# Shaping an antibody interface against a fungal peroxiredoxin

The target was a thioredoxin-dependent peroxiredoxin from Agaricomycetes fungi, a member of an enzyme family that reduces peroxides.

Target sequence: MAPQHPLIDKPAPSFSIPDSNGELFRFPPEKEGKPVQKPIALFFYPESGTYGCTREACQFRDALVENDIYKRSDVLVVGVSSDPVEKQNAFVEKYKLSYPVLSDTDHAVHKAYQIGRGMLGLTDARITFVIDRNGIVK

The binder was an antibody Fv, made of a heavy variable domain (VH) and a light one (VL).

Starting design: VH: EVQLEQSGAELMKPGASVKISCKATGYDITKLPVEWIKQRPGHSLEWIGEINPKKGKTYYNEKVKGKVTFTADASSNTAYMQLSSLTSEDSAVYYCARMAGMGLYWGQGTTLTVSS VL: DIELTQSPATLSVTPGDSVSLSCRASQSIDGDLHWYQQKSHESPRLLIKYDDERVSGIPSRFSGSGSGTDFTLSINSVETEDFGVYFCQQNEDDPMTFGGGTKLDIK

Here is the predicted structure of the unmutated complex.
């Protein structure tokens, strides 16, 4: 059995980084000063615009429209990569992504979530965190 | 099939204007942009442009500059395309569509005939 | 704009024949080439997305292949419901564009 990620059953780390429009996105998102109480799919991916990353991003977009579980649970989807804001904007616009796509150019969020690296440390690992309504990583 | 329902066929005179509707059913139209595509016999299909109904942001193909206007009404879950100053070149089937995977899911089409 | 050229324009076949339809792009396309079927008086139906991924519910006799500038839609053992027009579409570069189509006719 593969090792469990260290954040399982722990509070999801907070952060604030730019979205695809260059505006700071606070995680966990808040409404009227209180964290939203919605399940969150926070997915990290290596690079905007590549086939696998694009397919994954489109699958989340479609699930928010078509998947009964996503619709009933009112899940929030948030994507993160180390691409610059301009690249995230182009990615979101081209594939009509309906959720925030964030730019972690300094790798601060990747570090906080202990995201591994690919071969030779040149790419970031692909991982999705499911965060419950109480902000706990599952 | 059941998710994008367009208004019926139109027979128009040159110089007139027409408004074609595209009603989303089974999902919230503000969740995805609406694409518009023109199909004319003997010609390749042509992307006309898109509207993001959430903010009303529009993008038009440069080839249709000044010909079309997109609007949307979130409360009725409907997007609209208005064509102005109609000519016989505007006779076509017009589709609304949305992204599905990396391709498009299409409405049933609206036939526009411009007859002098 | 990326221009898509489809060939042949028309293909007349008997049910049971196997066929290949060509789509050639004016620029290289990296995975953003899609195939549609359009029957008479119907809206287009997505068959193959992202070059070679068959959409759920599409019969296995349909397959997509190719890369770069040369793409092929293959239909093994054509059935009577397969007659219609087939066209390719790219979303690699704005604006999205479509091929002129290949009409698959009964012989």
């Amino acid at each position: 059995m593969a090792p469990q990620h260290p954040l399982i059953d722990k509070p999801a780390p907070s952060f604030s980084i730019p979205d695809s429009n260059g505006e700071l996105f606070r995680f966990p998102p808040e409404k009227e000063g209180k964290p939203v109480q919605k399940p969150i799919a926070l997915f990290f991916y290596p690079e905007s615009g590549t086939y696998g990353c694009t397919r994954e991003a489109c699958q989340f977009r479609d699930a928010l429209v078509e998947n009964d579980i996503y619709k009933r649970s009112d899940v929030l989807v948030v994507g993160v990569s180390s691409d610059p804001v301009e690249k995230q904007n182009a990615f979101v616009e081209k594939y009509k992504l309906s959720y925030p796509v964030l730019s972690d150019t300094d790798h601060a969020v990747h570090k906080a979530y202990q995201i591994g690296r690919g071969m030779l440390g040149l790419t970031d690992a692909r991982i999705t965190f499911v965060i419950d309504r109480n902000g706990i990583v599952k | 099939e059941v998710q994008l329902e367009q208004s019926g066929a139109e027979l128009m005179k040159p110089g007139a204007s027409v408004k074609i509707s595209c009603k989303a059913t089974g999902y919230d139209i503000t969740k995805l942009p609406v694409e518009w595509i023109k199909q004319r016999p003997g010609h390749s299909l042509e992307w006309i442009g898109e509207i993001n109904p959430k903010k009303g942001k529009t993008y038009y193909n440069e080839k249709v500059k000044g010909k079309v206007t997109f609007t949307a009404d979130a409360s009725s879950n409907t997007a609209y395309m208005q064509l102005s100053s109609l000519t016989s070149e505007d006779s076509a089937v017009y589709y609304c569509a949305r992204m599905a995977g990396m391709g498009l899911y299409w409405g049933q089409g609206t036939t526009l005939t411009v007859s002098s | 704009d990326i221009e898509l050229t489809q060939s042949p324009a028309t293909l007349s076949v008997t049910p049971g024949d196997s066929v290949s339809l060509s789509c050639r792009a004016s620029q290289s396309i990296d995975g953003d080439l899609h195939w549609y079927q359009q029957k008479s008086h119907e809206s287009p139906r997505l068959l193959i997305k992202y070059d070679d991924e068959r959409v759920s519910g599409i019969p296995s006799r349909f397959s997509g292949s190719g890369s770069g500038t040369d793409f092929t839609l293959s239909i093994n053992s054509v059935e009577t419901e397969d007659f219609g027009v087939y066209f390719c579409q790219q979303n690699e570069d704005d604006p999205m564009t479509f091929g002129g189509g290949t009409k698959l006719d009964i012989k």

The site on the target was mostly helical. One stretch ran from Y51 to K71, mixing charged residues such as R55, R61, D62 and E66 with nonpolar L64 and V65, and another ran from E93 into a loop bearing K96 and S98.

Numbering is sequential along each chain and follows no antibody scheme. Binder residues carry a VH or VL prefix, and unprefixed residues belong to the target. Each step compared one mutation with the parent, the best design up to that point. All structures were modeled, so every effect on binding is a prediction, not a measurement.

## The beginning of CDR-H1

Step 1 made the mutation VH G26→Y, at a glycine that only grazed target K71. Against the parent, the variant tied on predicted affinity and was not kept. The tyrosine also did no more than graze K71, which suggested that its ring had found little to rest on.

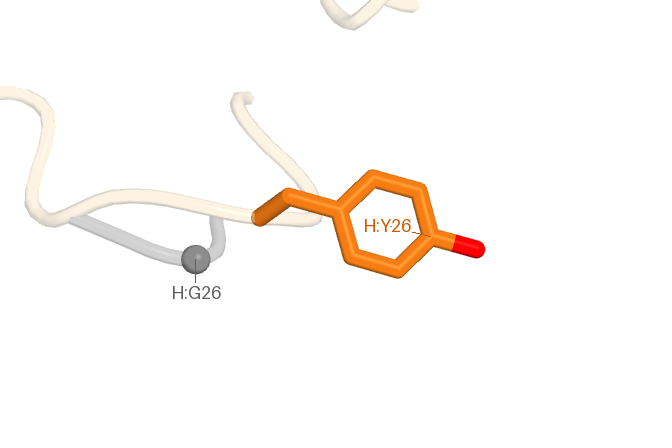
VH G26→Y is shown with the old residue gray and the new one orange; target residues, blue in close-ups, were too distant to draw here. Dashes in these pictures mark polar contacts in a single prediction; the text follows the consensus of the predictions, so the two can differ.

Step 2, VH Y27→F, removed the hydroxyl from a tyrosine that lay against target V65. The variant's predicted grip on the target was looser than before, so the parent stayed. Its placement was too uncertain for contacts to be read. The hydroxyl may have helped to position the loop, although no hydrogen bond from it to the target had been seen.

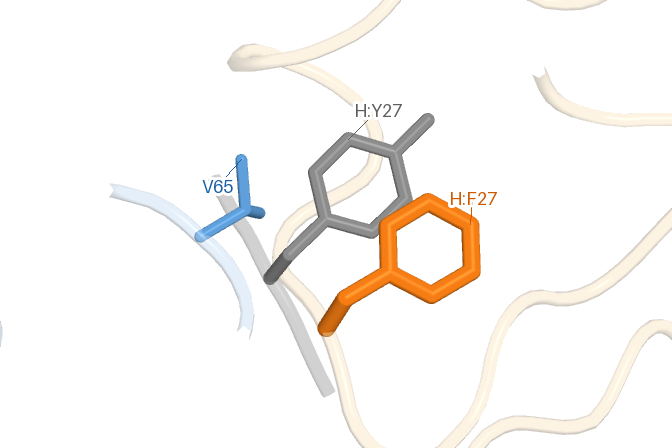
VH Y27→F is shown beside target V65.

## CDR-L1 near K94 and Y95

Step 3 reversed a charge with VL D32→R. The aspartate had formed a salt bridge with target K94, and had both hydrogen-bonded to Y95 and rested against it. Taken alone, the variant was expected to bind about as tightly as the parent, which was retained.

The arginine kept a hydrogen bond to Y95, added one to the backbone of G49 and lay along K94, bringing two positive charges close together. The new contacts may have offset the exchange of attraction for repulsion.

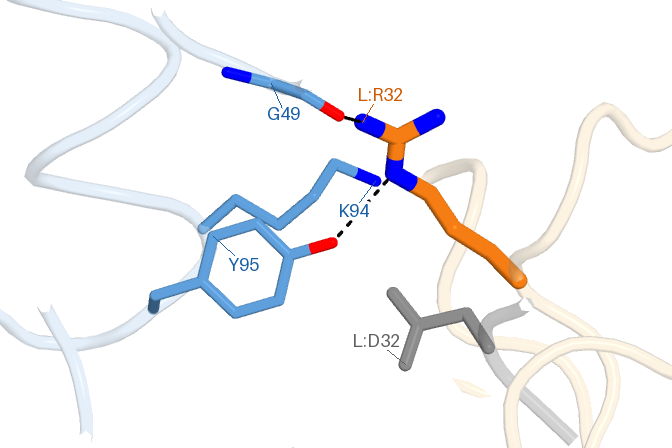
VL D32→R is shown with target G49, K94 and Y95.

## The VH loops around R61, V65 and E66

Step 4 introduced VH L32→I in CDR-H1, where leucine sat against target R61 and V65. In computed affinity, the variant drew level with the parent and was set aside. Isoleucine touched the same residues, so moving the branch in a nonpolar side chain of equal size apparently mattered little.

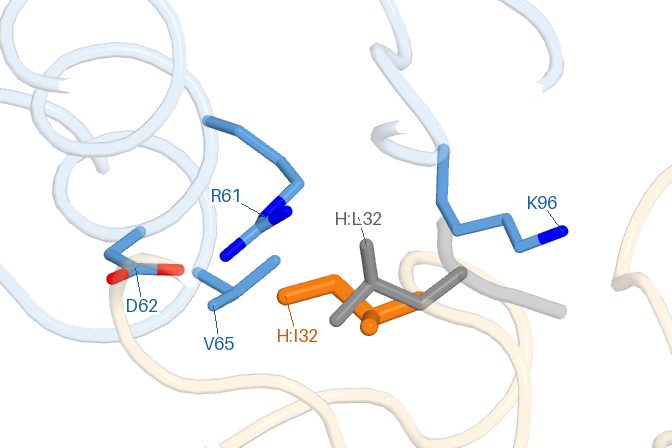
VH L32→I is shown with target R61, D62, V65 and K96.

Step 5, VH L32→F, put an aromatic ring in place of that same leucine beside R61 and V65. The modeled hold on the target was far looser, and leucine stayed. No reliable pose emerged. Since isoleucine had been tolerated, the likely trouble was a ring too large or too rigid for the space.

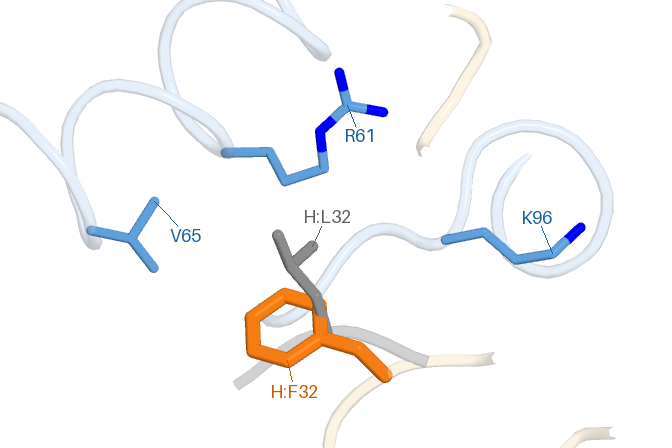
VH L32→F is shown with target R61, V65 and K96.

Step 6 made VH R98→T in CDR-H3, replacing an arginine that formed a salt bridge with target E66. This variant was predicted to bind far less tightly than the parent and was dropped. It could not be placed with confidence, but threonine is short and uncharged, so loss of the salt bridge was a plausible cause.

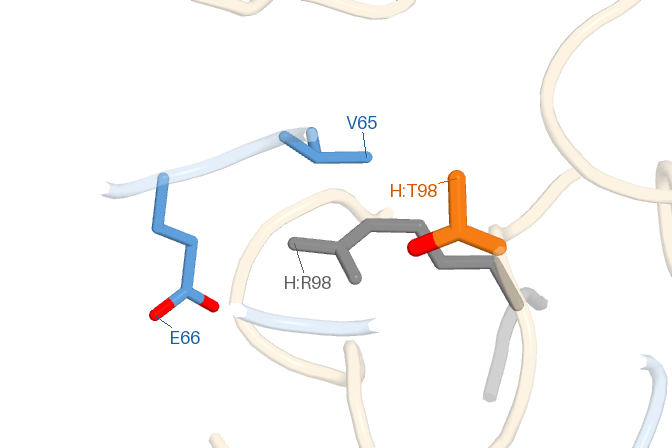
VH R98→T is shown with target V65 and E66.

## CDR-H1 along L64, V65 and K96

Step 7 brought in VH K31→L, at a lysine that only brushed target V65 and S98. Against the parent, the variant won on predicted affinity and became the new parent.

The leucine settled against L64 and V65. Elsewhere, VH R98 gained contact with V65, while VH M102 left T54 and VL N91 lost a backbone hydrogen bond with K94. Leucine can cover nonpolar surface without the cost of pulling a charge out of water, and that benefit probably outweighed the losses.

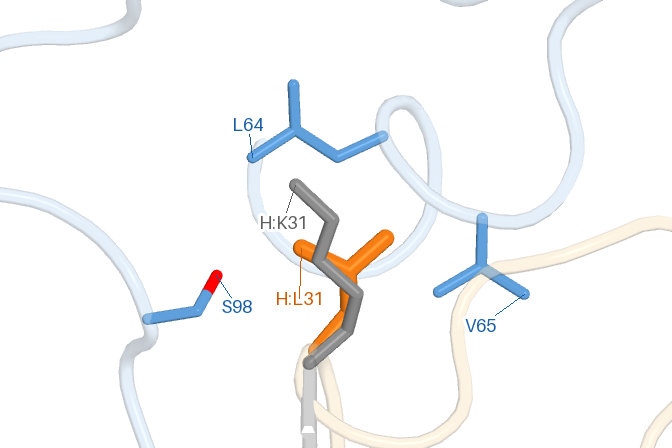
VH K31→L is shown with target L64, V65 and S98.

Step 8, VH L31→Y, replaced the leucine now lying on L64 and V65. The variant's computed grip was weaker than before, so leucine was retained. Tyrosine met V65 but not L64, and VH R98 lost its contact with V65. The broad, polar-tipped ring seemed to fit this patch less well than a compact aliphatic group.

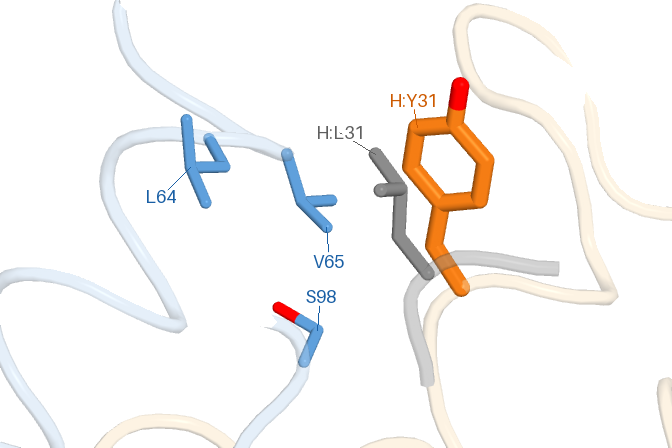
VH L31→Y is shown with target L64, V65 and S98.

Step 9 made VH Y27→S, exchanging the ring that rested on V65 for a small polar side chain. The variant was expected to bind much more weakly than the parent and was discarded. Its pose was unreliable. Phenylalanine had kept the ring and serine offered a hydroxyl, yet neither matched tyrosine, suggesting that both features counted and that the ring counted more.

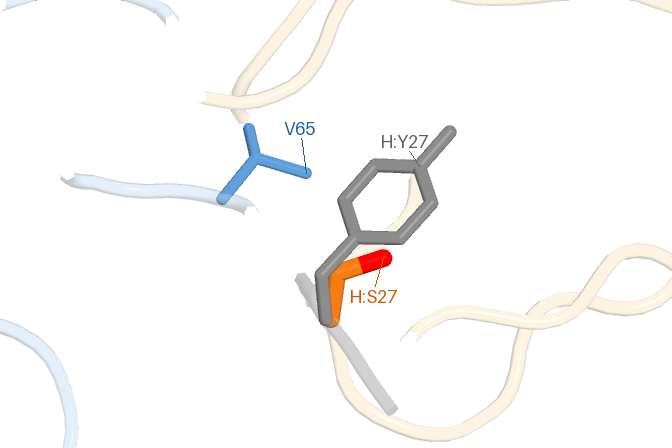
VH Y27→S is shown beside target V65, with the variant laid onto the parent's pose.

Step 10 tried VH L31→I at the leucine touching L64 and V65. Compared with the parent, it came out even on predicted affinity and was not adopted. Isoleucine reached both residues too, consistent with a patch that accepted either branched shape.

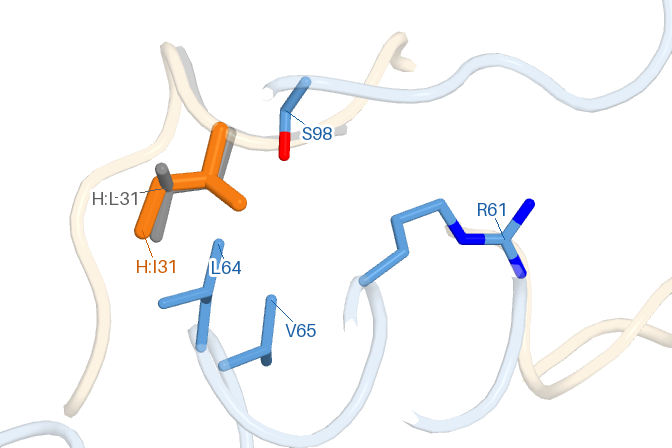
VH L31→I is shown with target R61, L64, V65 and S98.

Step 11, VH P33→T, changed a proline that leaned on target K96. The modeled grip was no tighter or looser than before, and proline stayed. Threonine leaned on K96 as well, so this contact did not appear to depend on proline's rigid ring.

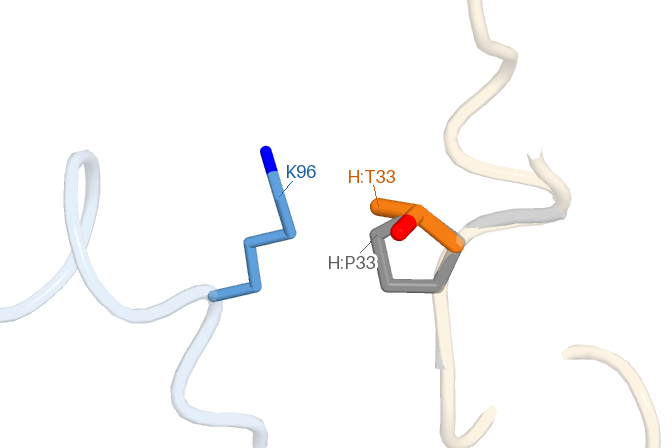
VH P33→T is shown beside target K96.

## CDR-H3 and CDR-H1 at the R61–E66 stretch

Step 12 introduced VH M99→L in CDR-H3. The methionine had rested on target K96 in the starting design, but in this parent it merely skimmed R61 and D62. Taken alone, the variant was predicted to bind more tightly than the parent, and the mutation was carried forward alongside VH L31.

Leucine fitted against both R61 and K96. Arginine and lysine carry their charges on hydrocarbon stems, and a branched side chain less flexible than methionine may have sat more securely against those stems.

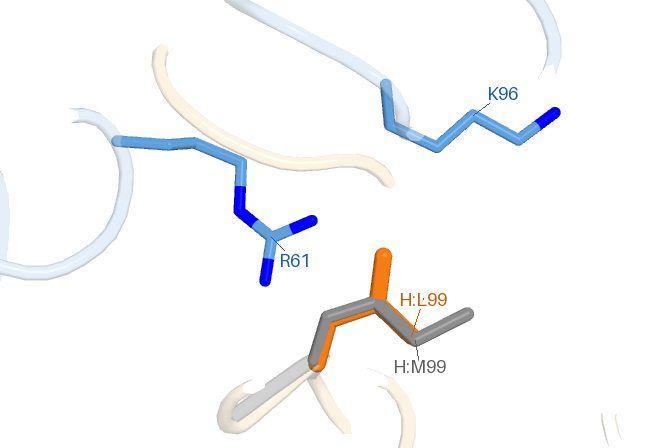
VH M99→L is shown with target R61 and K96.

Step 13 made VH R98→P, at an arginine that now touched V65 and E66 while keeping its salt bridge to E66. Against the parent, the variant lost heavily on predicted affinity and was rejected. No trustworthy pose was found. Like threonine, proline could not pair with the glutamate's charge, and it may also have distorted the base of the loop.

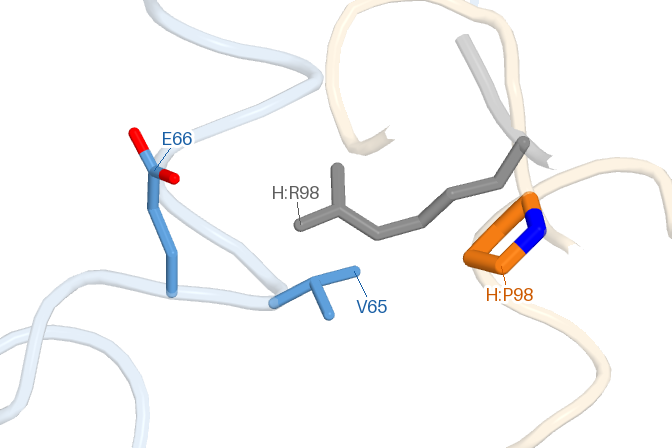
VH R98→P is shown with target V65 and E66.

Step 14, VH A100→H, enlarged an alanine that had scarcely reached target R61 and D62. The variant's predicted grip was tighter than before, making it the new parent. Histidine formed a hydrogen bond with E66. It probably helped by giving that glutamate another polar partner while the salt bridge from VH R98 remained intact.

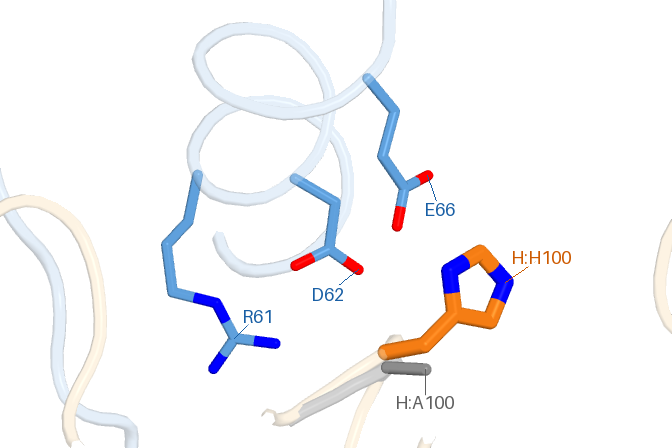
VH A100→H is shown with target R61, D62 and E66.

Step 15 tried VH R98→L, where the arginine lay against E66 and paired with its charge. The variant was computed to bind far less tightly than the parent, so arginine stayed. Its placement was again uncertain. Threonine, proline and leucine differ widely, but all lack arginine's reach and positive charge, the simplest explanation for their shared outcome. Having VH H100 nearby evidently did not compensate.

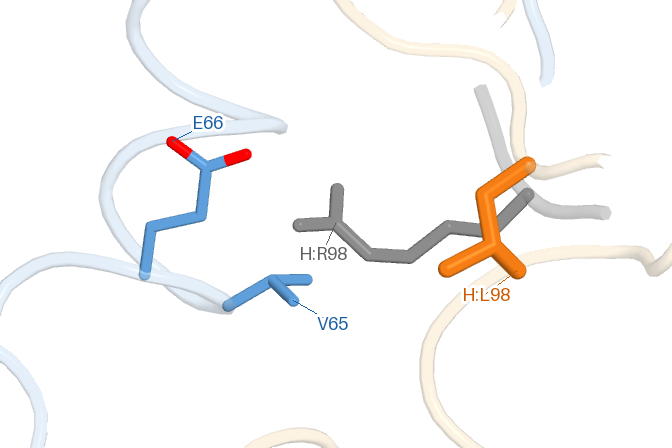
VH R98→L is shown with target V65 and E66.

Step 16 repeated VH L31→I in the current parent, where the leucine rested on V65 but no longer on L64. The two tied on predicted affinity, and leucine was kept. Isoleucine touched both L64 and V65, so restoring the L64 contact was not enough to bring a gain. Aliphatic character seemed to matter more than any single contact.

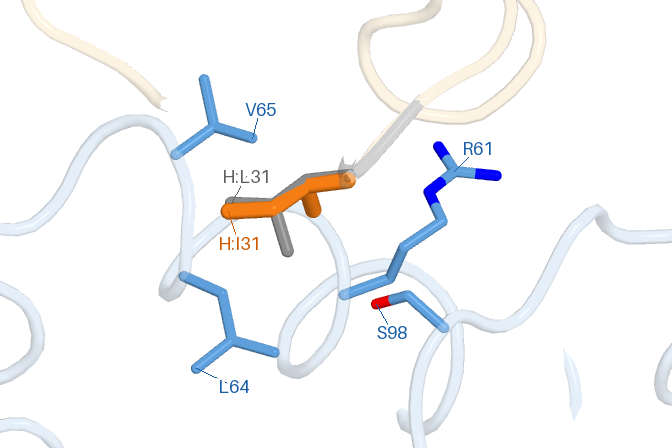
VH L31→I is shown with target R61, L64, V65 and S98.

## The interface as a whole

The best design combined VH K31→L, VH M99→L and VH A100→H. It was predicted to bind far better than the starting design, and its interface was modeled with confidence.

Final design: VH: EVQLEQSGAELMKPGASVKISCKATGYDITLLPVEWIKQRPGHSLEWIGEINPKKGKTYYNEKVKGKVTFTADASSNTAYMQLSSLTSEDSAVYYCARLHGMGLYWGQGTTLTVSS VL: DIELTQSPATLSVTPGDSVSLSCRASQSIDGDLHWYQQKSHESPRLLIKYDDERVSGIPSRFSGSGSGTDFTLSINSVETEDFGVYFCQQNEDDPMTFGGGTKLDIK

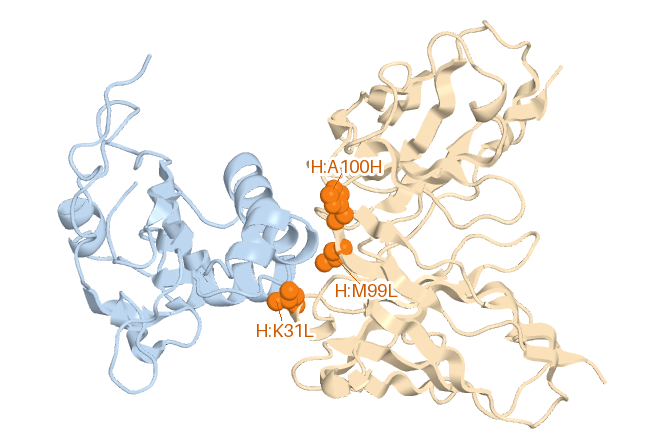
The final complex is shown with the target pale blue, the binder pale orange and the side chains that differ from the start as orange spheres.

The predictions favored a binder that covered target V65 and the stems of R61 and K96 with medium-sized aliphatic side chains: leucine or isoleucine at VH 31 and VH 32, and leucine at VH 99. Beside V65 they favored a complete tyrosine at VH 27. At E66 they favored polar partners, with arginine at VH 98 supplying a salt bridge and histidine at VH 100 a hydrogen bond.

Other contacts in the final model were never tested by mutation. VH E50 paired with K96, VH G101 made backbone hydrogen bonds with R61 and D62, VH M102 rested on Y95, and VL Y50, VL D52 and VL E53 gathered around R55. The mutations tried at VH 26, VH 33 and VL 32 made little predicted difference.

The predictions argued against phenylalanine or serine at VH 27, tyrosine at VH 31 and phenylalanine at VH 32, and most consistently against giving up the long, positively charged side chain at VH 98.